# Side-chain edits in a minibinder for a putative pterin-4-alpha-carbinolamine dehydratase

The starting design is a helical minibinder of 86 residues that sits against a mostly helical surface of its target, a putative pterin-4-alpha-carbinolamine dehydratase.

Target sequence: MAVEPLSAKEIEDRLAELPGWSLDGDRLTRTYRLPSHFAATALVVHVARIQDELDHHSDLTLGYHTVSLSVHTHSAGGTVTEKDFELARRVEDIAPGHGPH

Starting design: SGDIDELEAELLSGMDDADRKLFKEYIDIYKEAAEEEGSDDPDTVFEVLKKEIDAGKYGKKRDMLEGVIILLALKLKERRARRAKD

The predicted pose of the binder on its target:
């Protein structure tokens, strides 16, 4: 199935359900701040596994105590689609259990 | 299994007291699963634990445990690969 870009209204509605996620240009972004480097490392590998399970990947960055995601859909011309929100929801489902600030 | 004990020592030595107290519990869960399974194969231990996590065994520890065992399995496989090249 072709993946269709979401409208501005559709993005707005979905973001309302994902506090902490933002639209930055044509990408969804989120940064989690963890209490330690090891905690950030455990979260980033967990997120990486989710991305492989969904076969949908982000620009995923491990900082010293942060994990940042910047995601869009390349096959939709580098814009936001439902696949990006599926990833965001899956990540948000497990991120609180990792103890971010 | 000397590999998991060596990895544990390495990881905990780089942590402050609060992190050591927190993460020691999760590492112990991994080690207990390996002992019960009778296996030191990281993929085998991971799959056993993943099934238990998905079945709800670990409750509120689900997410952190999954992240920790992913990390442990990756590092243990890295160590096995280094030994195989020696």
């Amino acid at each position: 199935m072709a993946v269709e870009p979401l409208s501005a209204k559709e993005i707005e509605d979905r973001l309302a359900e994902l506090p902490g996620w933002s639209l930055d240009g044509d990408r969804l972004t989120r940064t989690y701040r963890l209490p330690s480097h090891f905690a950030a490392t455990a979260l980033v590998v967990h997120v990486a596994r989710i991305q492989d399970e969904l076969d949908h990947h982000s620009d995923l960055t491990l900082g010293y105590h942060t994990v940042s995601l910047s995601v869009h859909t390349h096959s939709a011309g580098g814009t936001v689609t439902e696949k990006d929100f599926e990833l965001a929801r899956r990540v948000e489902d497990i991120a609180p259990g990792h103890g971010p600030h | 299994s000397g590999d998991i004990d060596e990895l544990e020592a390495e990881l905990l030595s780089g942590m402050d007291d609060a992190d050591r107290k927190l993460f020691k519990e999760y590492i112990d869960i991994y080690k207990e699963a390996a002992e019960e399974e009778g296996s030191d194969d990281p993929d085998t231990v991971f799959e056993v634990l993943k099934k238990e996590i998905d079945a709800g065994k670990y409750g509120k520890k689900r997410d952190m445990l999954e992240g920790v065992i992913i990390l442990l399995a990756l590092k243990l496989k890295e160590r096995r690969a280094r030994r195989a090249k020696d």

Binder helix 4 supplies much of the interface. Its Glu66, Ile70, Leu71 and Leu74 lie along the target helix bearing Phe38, Thr41, Val45, His46 and Arg49, while its Arg62, Asp63 and Met64 reach the target stretch from Asp93 to His98. Binder Leu11, Met15 and Phe23 gather around target Phe38. All structures and binding outcomes here are predictions drawn from modelled interfaces, not measurements.

Each candidate is made from the running best, initially the starting design, and compared with it.

## F46Y and D86Q

With F46Y and D86Q, the candidate comes out ahead in the prediction and becomes the running best. Phe46, in binder helix 3, rests against target Arg49; tyrosine keeps that contact and adds a hydrogen bond. Elsewhere, binder Leu71 gains contact with target Val45, and binder Arg62 loses its salt bridge to target Asp93. The binder's terminal residue 86 makes no lasting contact in either form, so Tyr46 is the likelier contributor, although the edits are not separated.

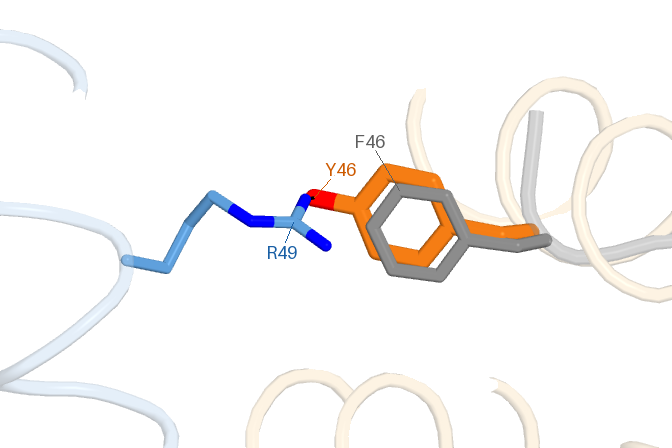
F46Y beside target Arg49, with the old side chain in gray, the new one in orange and the target in blue. Only one of the repeated predictions is pictured each time, with dashes for its possible hydrogen bonds; the text goes by what most predictions agree on, which may be fewer bonds.

## D63Q and I70E

Combining D63Q and I70E makes the modelled interaction much weaker. In binder helix 4, Asp63 forms backbone hydrogen bonds with target His46 and His98 and touches Ile94 and Gly97, while Ile70 lies against target Val45, His46 and Arg49. The candidate cannot be placed reliably. Partly burying a charge at position 70 may be costly, but either edit could be responsible.

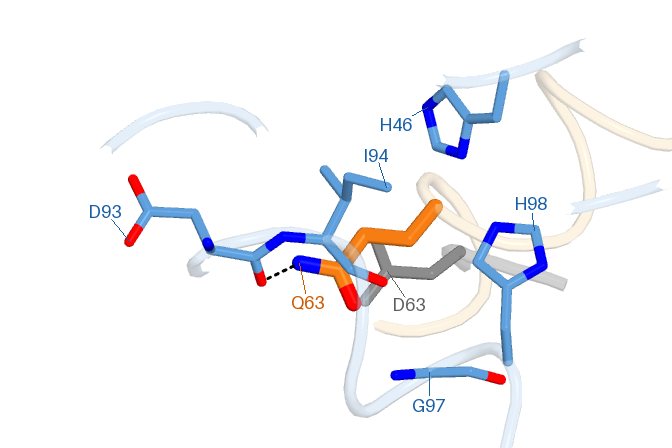
D63Q among target His46, Asp93, Ile94, Gly97 and His98.

## Y46V

The Y46V candidate is predicted to bind far more weakly. It gives up the helix 3 tyrosine that both leans on and hydrogen-bonds to target Arg49, and its position on the target becomes uncertain. Short, branched valine probably cannot replace the broad surface that an aromatic ring offers an arginine.

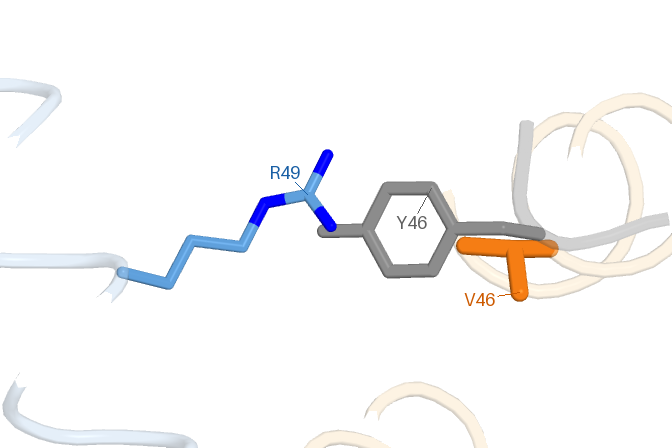
Y46V next to target Arg49.

## M64Y and I70V

Together, M64Y and I70V fall far behind in the prediction. Binder Met64 only grazes target Ala42, Gly97 and His98 in the running best, whereas Ile70 sits against target Val45, His46 and Arg49. No dependable arrangement emerges after these helix 4 edits. Tyrosine might crowd its neighbours, or the smaller valine might leave a gap.

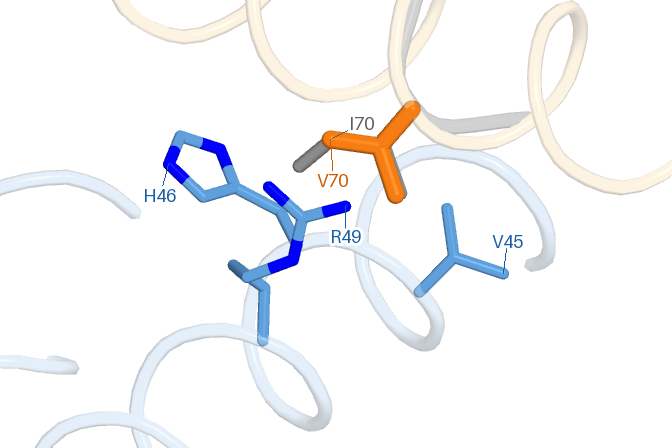
I70V, laid onto the earlier design's pose, with target Val45, His46 and Arg49.

## D19F

After D19F, the modelled interaction gets much weaker. Asp19, in binder helix 2, hydrogen-bonds to Ser36 in a target loop, which a phenylalanine side chain cannot do. The site may suit a small polar group better than a bulky ring, though the new contacts are too uncertain to confirm this.

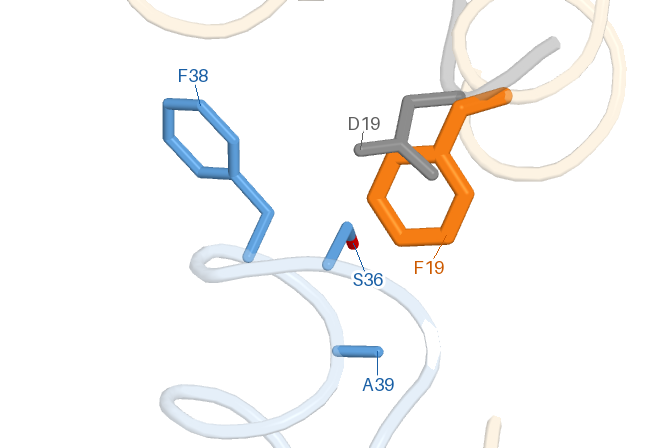
D19F, laid onto the earlier design's pose, near target Ser36, Phe38 and Ala39.

## D63Y and M64N

The candidate carrying D63Y and M64N comes out far behind in the prediction. These adjacent helix 4 positions face the region around target His98, where binder Asp63 makes backbone hydrogen bonds and Met64 only light contact. A large ring and a short polar amide may disturb that fit, but the candidate has no reliable placement and their effects cannot be told apart.

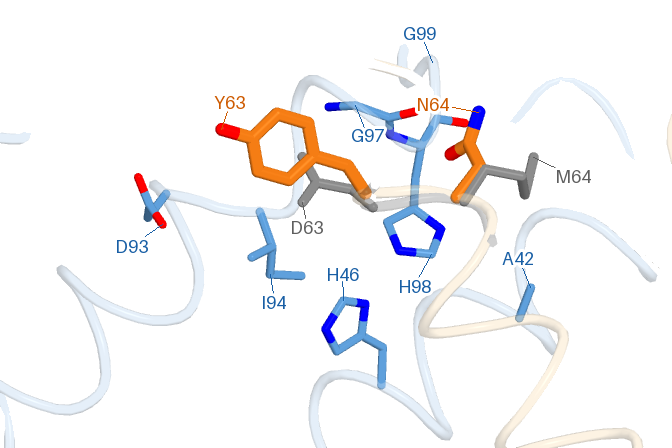
D63Y and M64N, laid onto the earlier design's pose, near target Ala42, His46, Ile94 and His98.

## M15K and D63M

With M15K and D63M, the binder is predicted to bind much more weakly. Its loop residue Met15 normally covers part of target Phe38, and its Asp63 engages target His46 and His98. The edits bring a charge to a nonpolar contact and remove one near the start of helix 4. Either could matter, and the resulting complex is poorly defined.

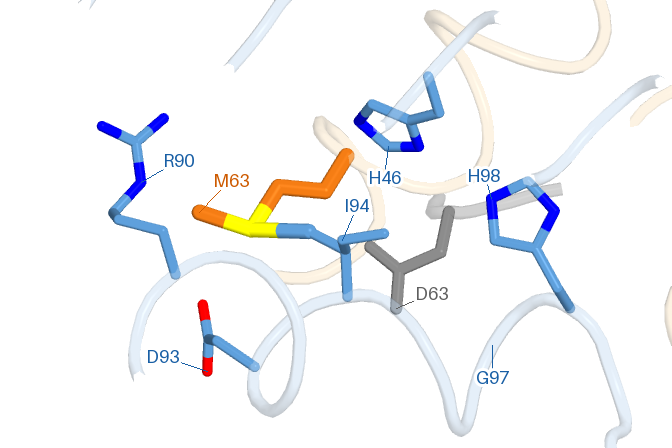
D63M with target His46, Arg90, Asp93, Ile94, Gly97 and His98.

## D19G and I70P

Pairing D19G with I70P greatly weakens the modelled interaction. Glycine removes the binder side chain that bonds to target Ser36, and proline replaces the one lying against target Val45, His46 and Arg49. Both residues also tend to destabilize helices, a plausible reason why no trustworthy binding arrangement appears.

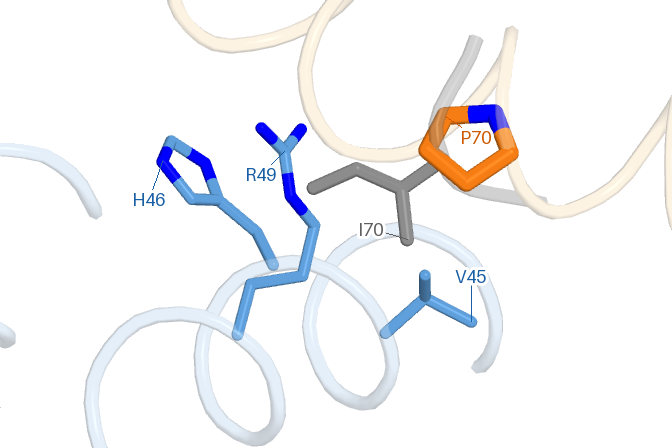
I70P facing target Val45, His46 and Arg49.

## I70M

On its own, I70M puts the candidate far behind in the prediction. The contacts of binder Ile70 with target Val45, His46 and Arg49 give way to an uncertain placement. Methionine is also nonpolar, but longer, unbranched and more flexible, which suggests that this helix 4 site depends on shape as well as hydrophobicity.

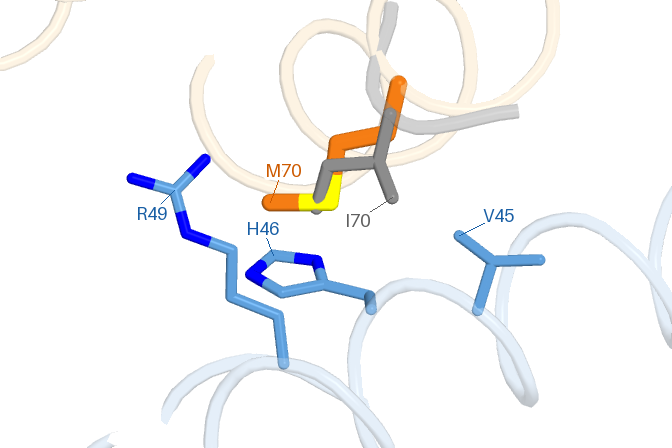
I70M beside target Val45, His46 and Arg49.

## G14I

The G14I candidate is predicted to bind far more weakly. Binder loop residue Gly14 scarcely reaches target Phe38, and isoleucine makes fuller contact with it. However, binder Phe23 loses target Ala39, and binder Leu74 loses target Val45. Replacing a flexible glycine may shift the loop and the helices around it, so that a local gain costs contact elsewhere.

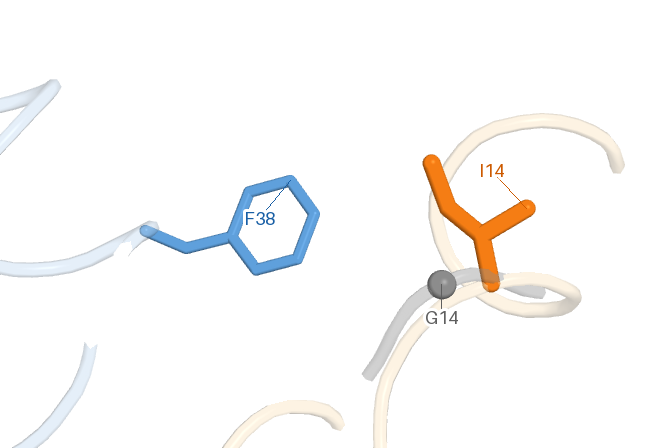
G14I next to target Phe38.

## I70L

With I70L, the modelled interaction gets stronger, and the edit joins F46Y and D86Q in the running best. Binder Leu70 still meets target His46 and Arg49 but no longer Val45, and the hydrogen bond from binder Tyr46 to target Arg49 disappears. These losses do not explain the improvement. Leucine branches farther from the backbone than isoleucine and favors helices more, while staying more compact than methionine, so it may fit helix 4 more comfortably.

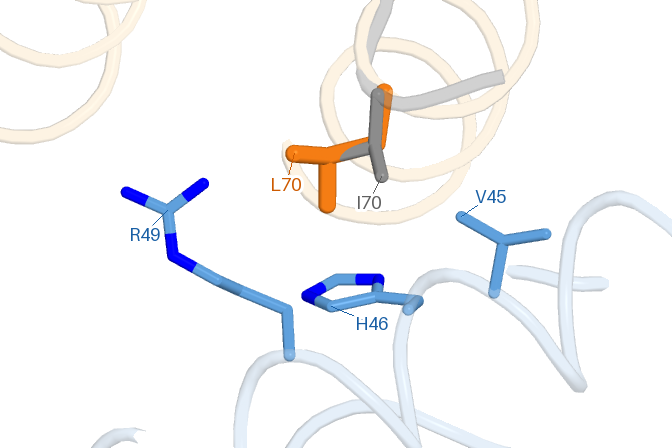
I70L with target Val45, His46 and Arg49.

## E66Q

E66Q comes out behind in the prediction. Both glutamate and glutamine at this helix 4 position rest against target His46, so the contacts offer no explanation. As the side chains are similar in size, the negative charge may be useful near target His46 and Arg49.

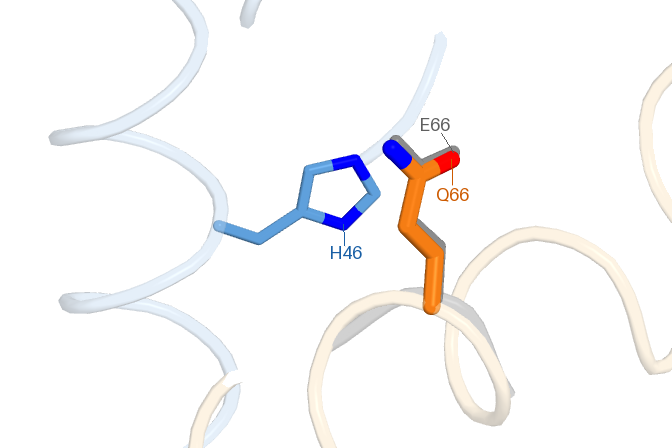
E66Q beside target His46.

## F23W

Introducing F23W makes the modelled interaction far weaker. Phe23, in binder helix 2, lies against target Phe38 and Ala39, whereas the tryptophan candidate cannot be positioned with confidence. The larger double ring probably needs more room than this part of the interface provides.

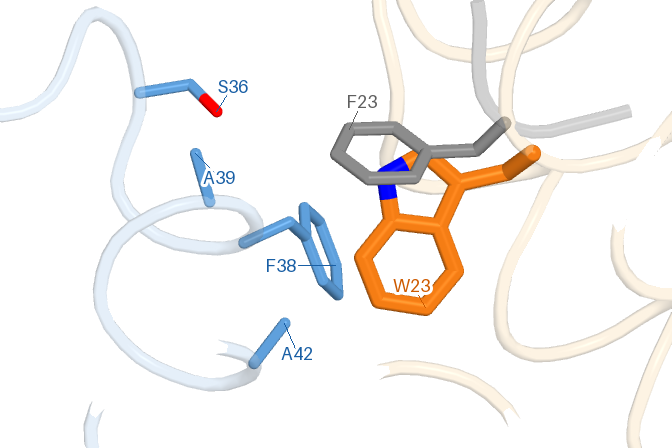
F23W near target Ser36, Phe38, Ala39 and Ala42.

## F23I and Y46L

A candidate with F23I and Y46L is predicted to bind much more weakly. Branched aliphatic side chains replace the binder rings facing target Phe38 and Ala39 from helix 2 and target Arg49 from helix 3, leaving the new contacts unresolved. Losing the ring at position 46 would be consistent with Y46V, but isoleucine at position 23 may also contribute.

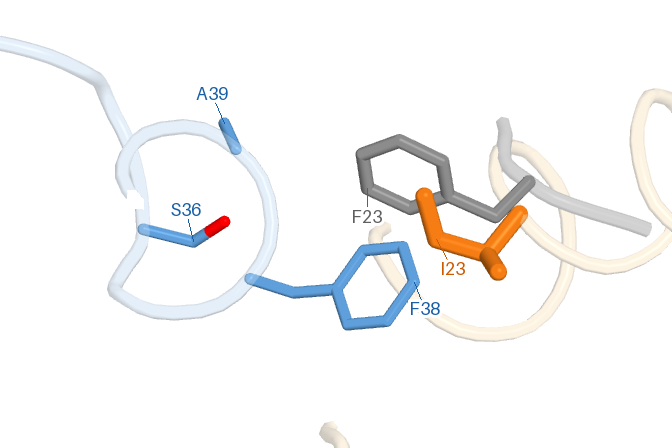
F23I with target Ser36, Phe38 and Ala39.

## D63W and V68I

D63W and V68I together come out far behind in the prediction. In binder helix 4, Asp63 sits among target His46, Ile94, Gly97 and His98, and Val68 only brushes target Ala42. Both replacements are larger and may crowd the interface, but the model settles on no reliable arrangement, and neither edit can be singled out.

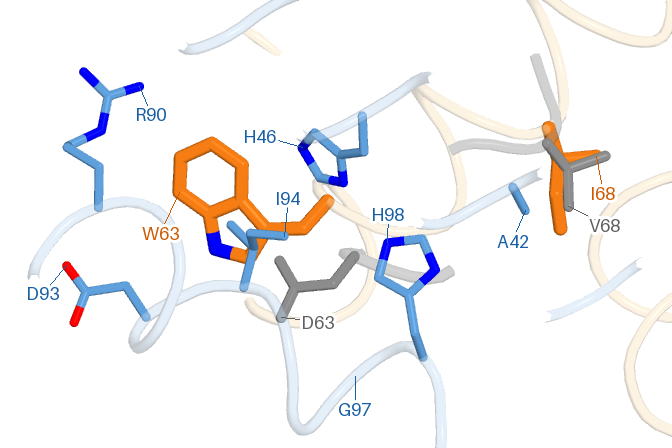
D63W and V68I near target Ala42, His46, Ile94, Gly97 and His98.

## K61I

The modelled interaction gets weaker with K61I. Neither residue at this helix 4 position holds a steady contact with the target. Even so, binder Met64 gains contact with target Ala39, while binder Leu71 loses target Phe38. The effect appears indirect, perhaps through a change in how the helix is seated.

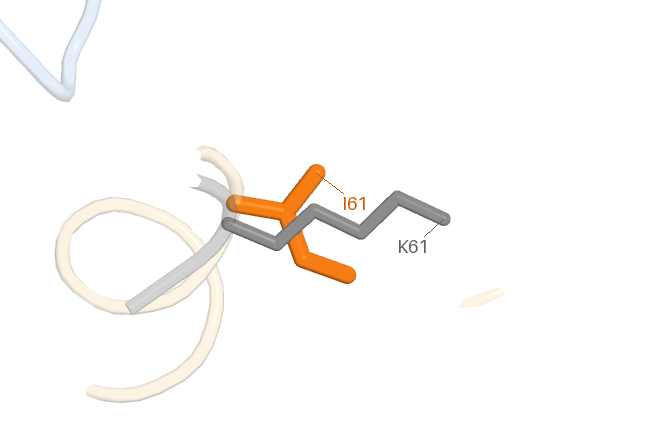
K61I, with no target residue close enough to be drawn.

## F23A

The F23A candidate is predicted to bind more tightly and becomes the running best. Binder Ala23 keeps contact with target Phe38 but gives up Ala39. Binder Met64 and Val68 now reach Phe38 as well, while Leu11 no longer does. A small, helix-favoring residue may let the target's ring settle against helix 4, a reading that also fits the poor prediction for tryptophan.

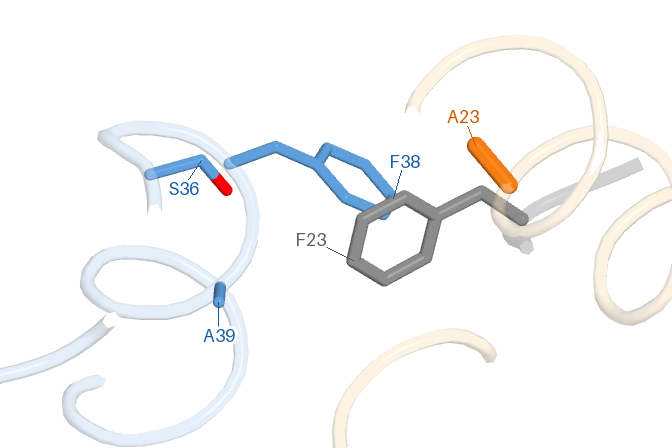
F23A near target Ser36, Phe38 and Ala39.

## D63F

D63F leaves the candidate behind in the prediction. Like aspartate, binder Phe63 makes backbone hydrogen bonds with target His46 and His98 and touches Ile94 and Gly97, so the contacts do not account for the decline. A short, negatively charged side chain may suit the start of helix 4 and the nearby target histidines better than a nonpolar ring.

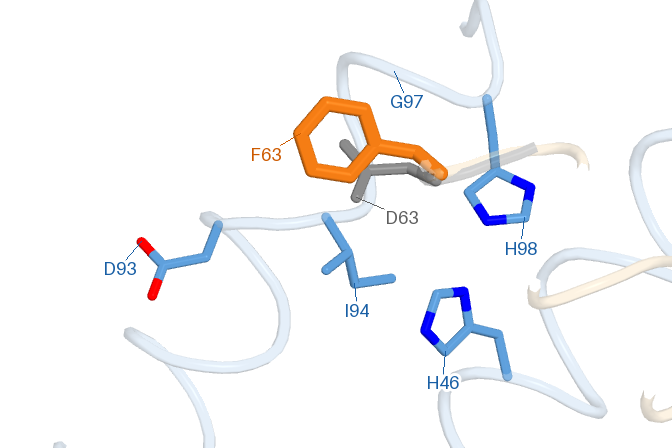
D63F among target His46, Asp93, Ile94, Gly97 and His98.

## The design with F23A, F46Y, I70L and D86Q

The overall best design carries F23A, F46Y, I70L and D86Q. It comes out far ahead of the starting design in the prediction, and its interface is modelled with confidence.

Final design: SGDIDELEAELLSGMDDADRKLAKEYIDIYKEAAEEEGSDDPDTVYEVLKKEIDAGKYGKKRDMLEGVILLLALKLKERRARRAKQ

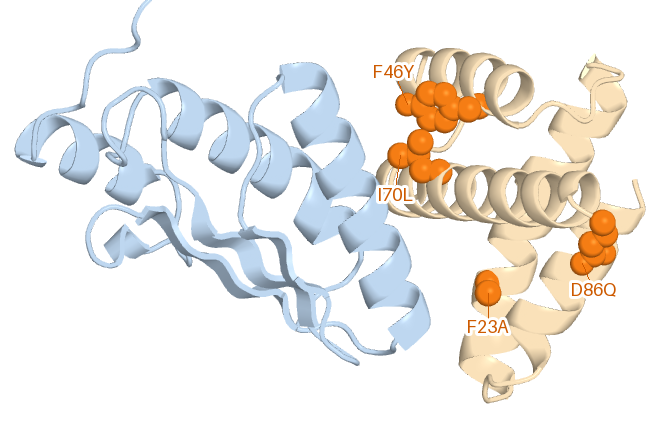
The whole final complex, with the target in pale blue, the binder in pale orange and the side chains that differ from the start as orange spheres.

The predictions favor a binder that surrounds target Phe38 with nonpolar side chains, here Met15, Ala23, Met64, Val68 and Leu71. More bulk is not necessarily helpful: alanine is preferred to either ring tried at binder position 23, and glycine to isoleucine at position 14.

Against target His46 and Arg49, they favor an aromatic residue at binder position 46, glutamate at 66 and leucine at 70, where even methionine fares poorly. Binder position 63 links target His46 and His98 through backbone hydrogen bonds and does best as aspartate, although only phenylalanine is compared with it in isolation. The predictions also argue against swapping binder Asp19 or Lys61 for a bulky nonpolar residue, even though neither is among the final design's steady contacts.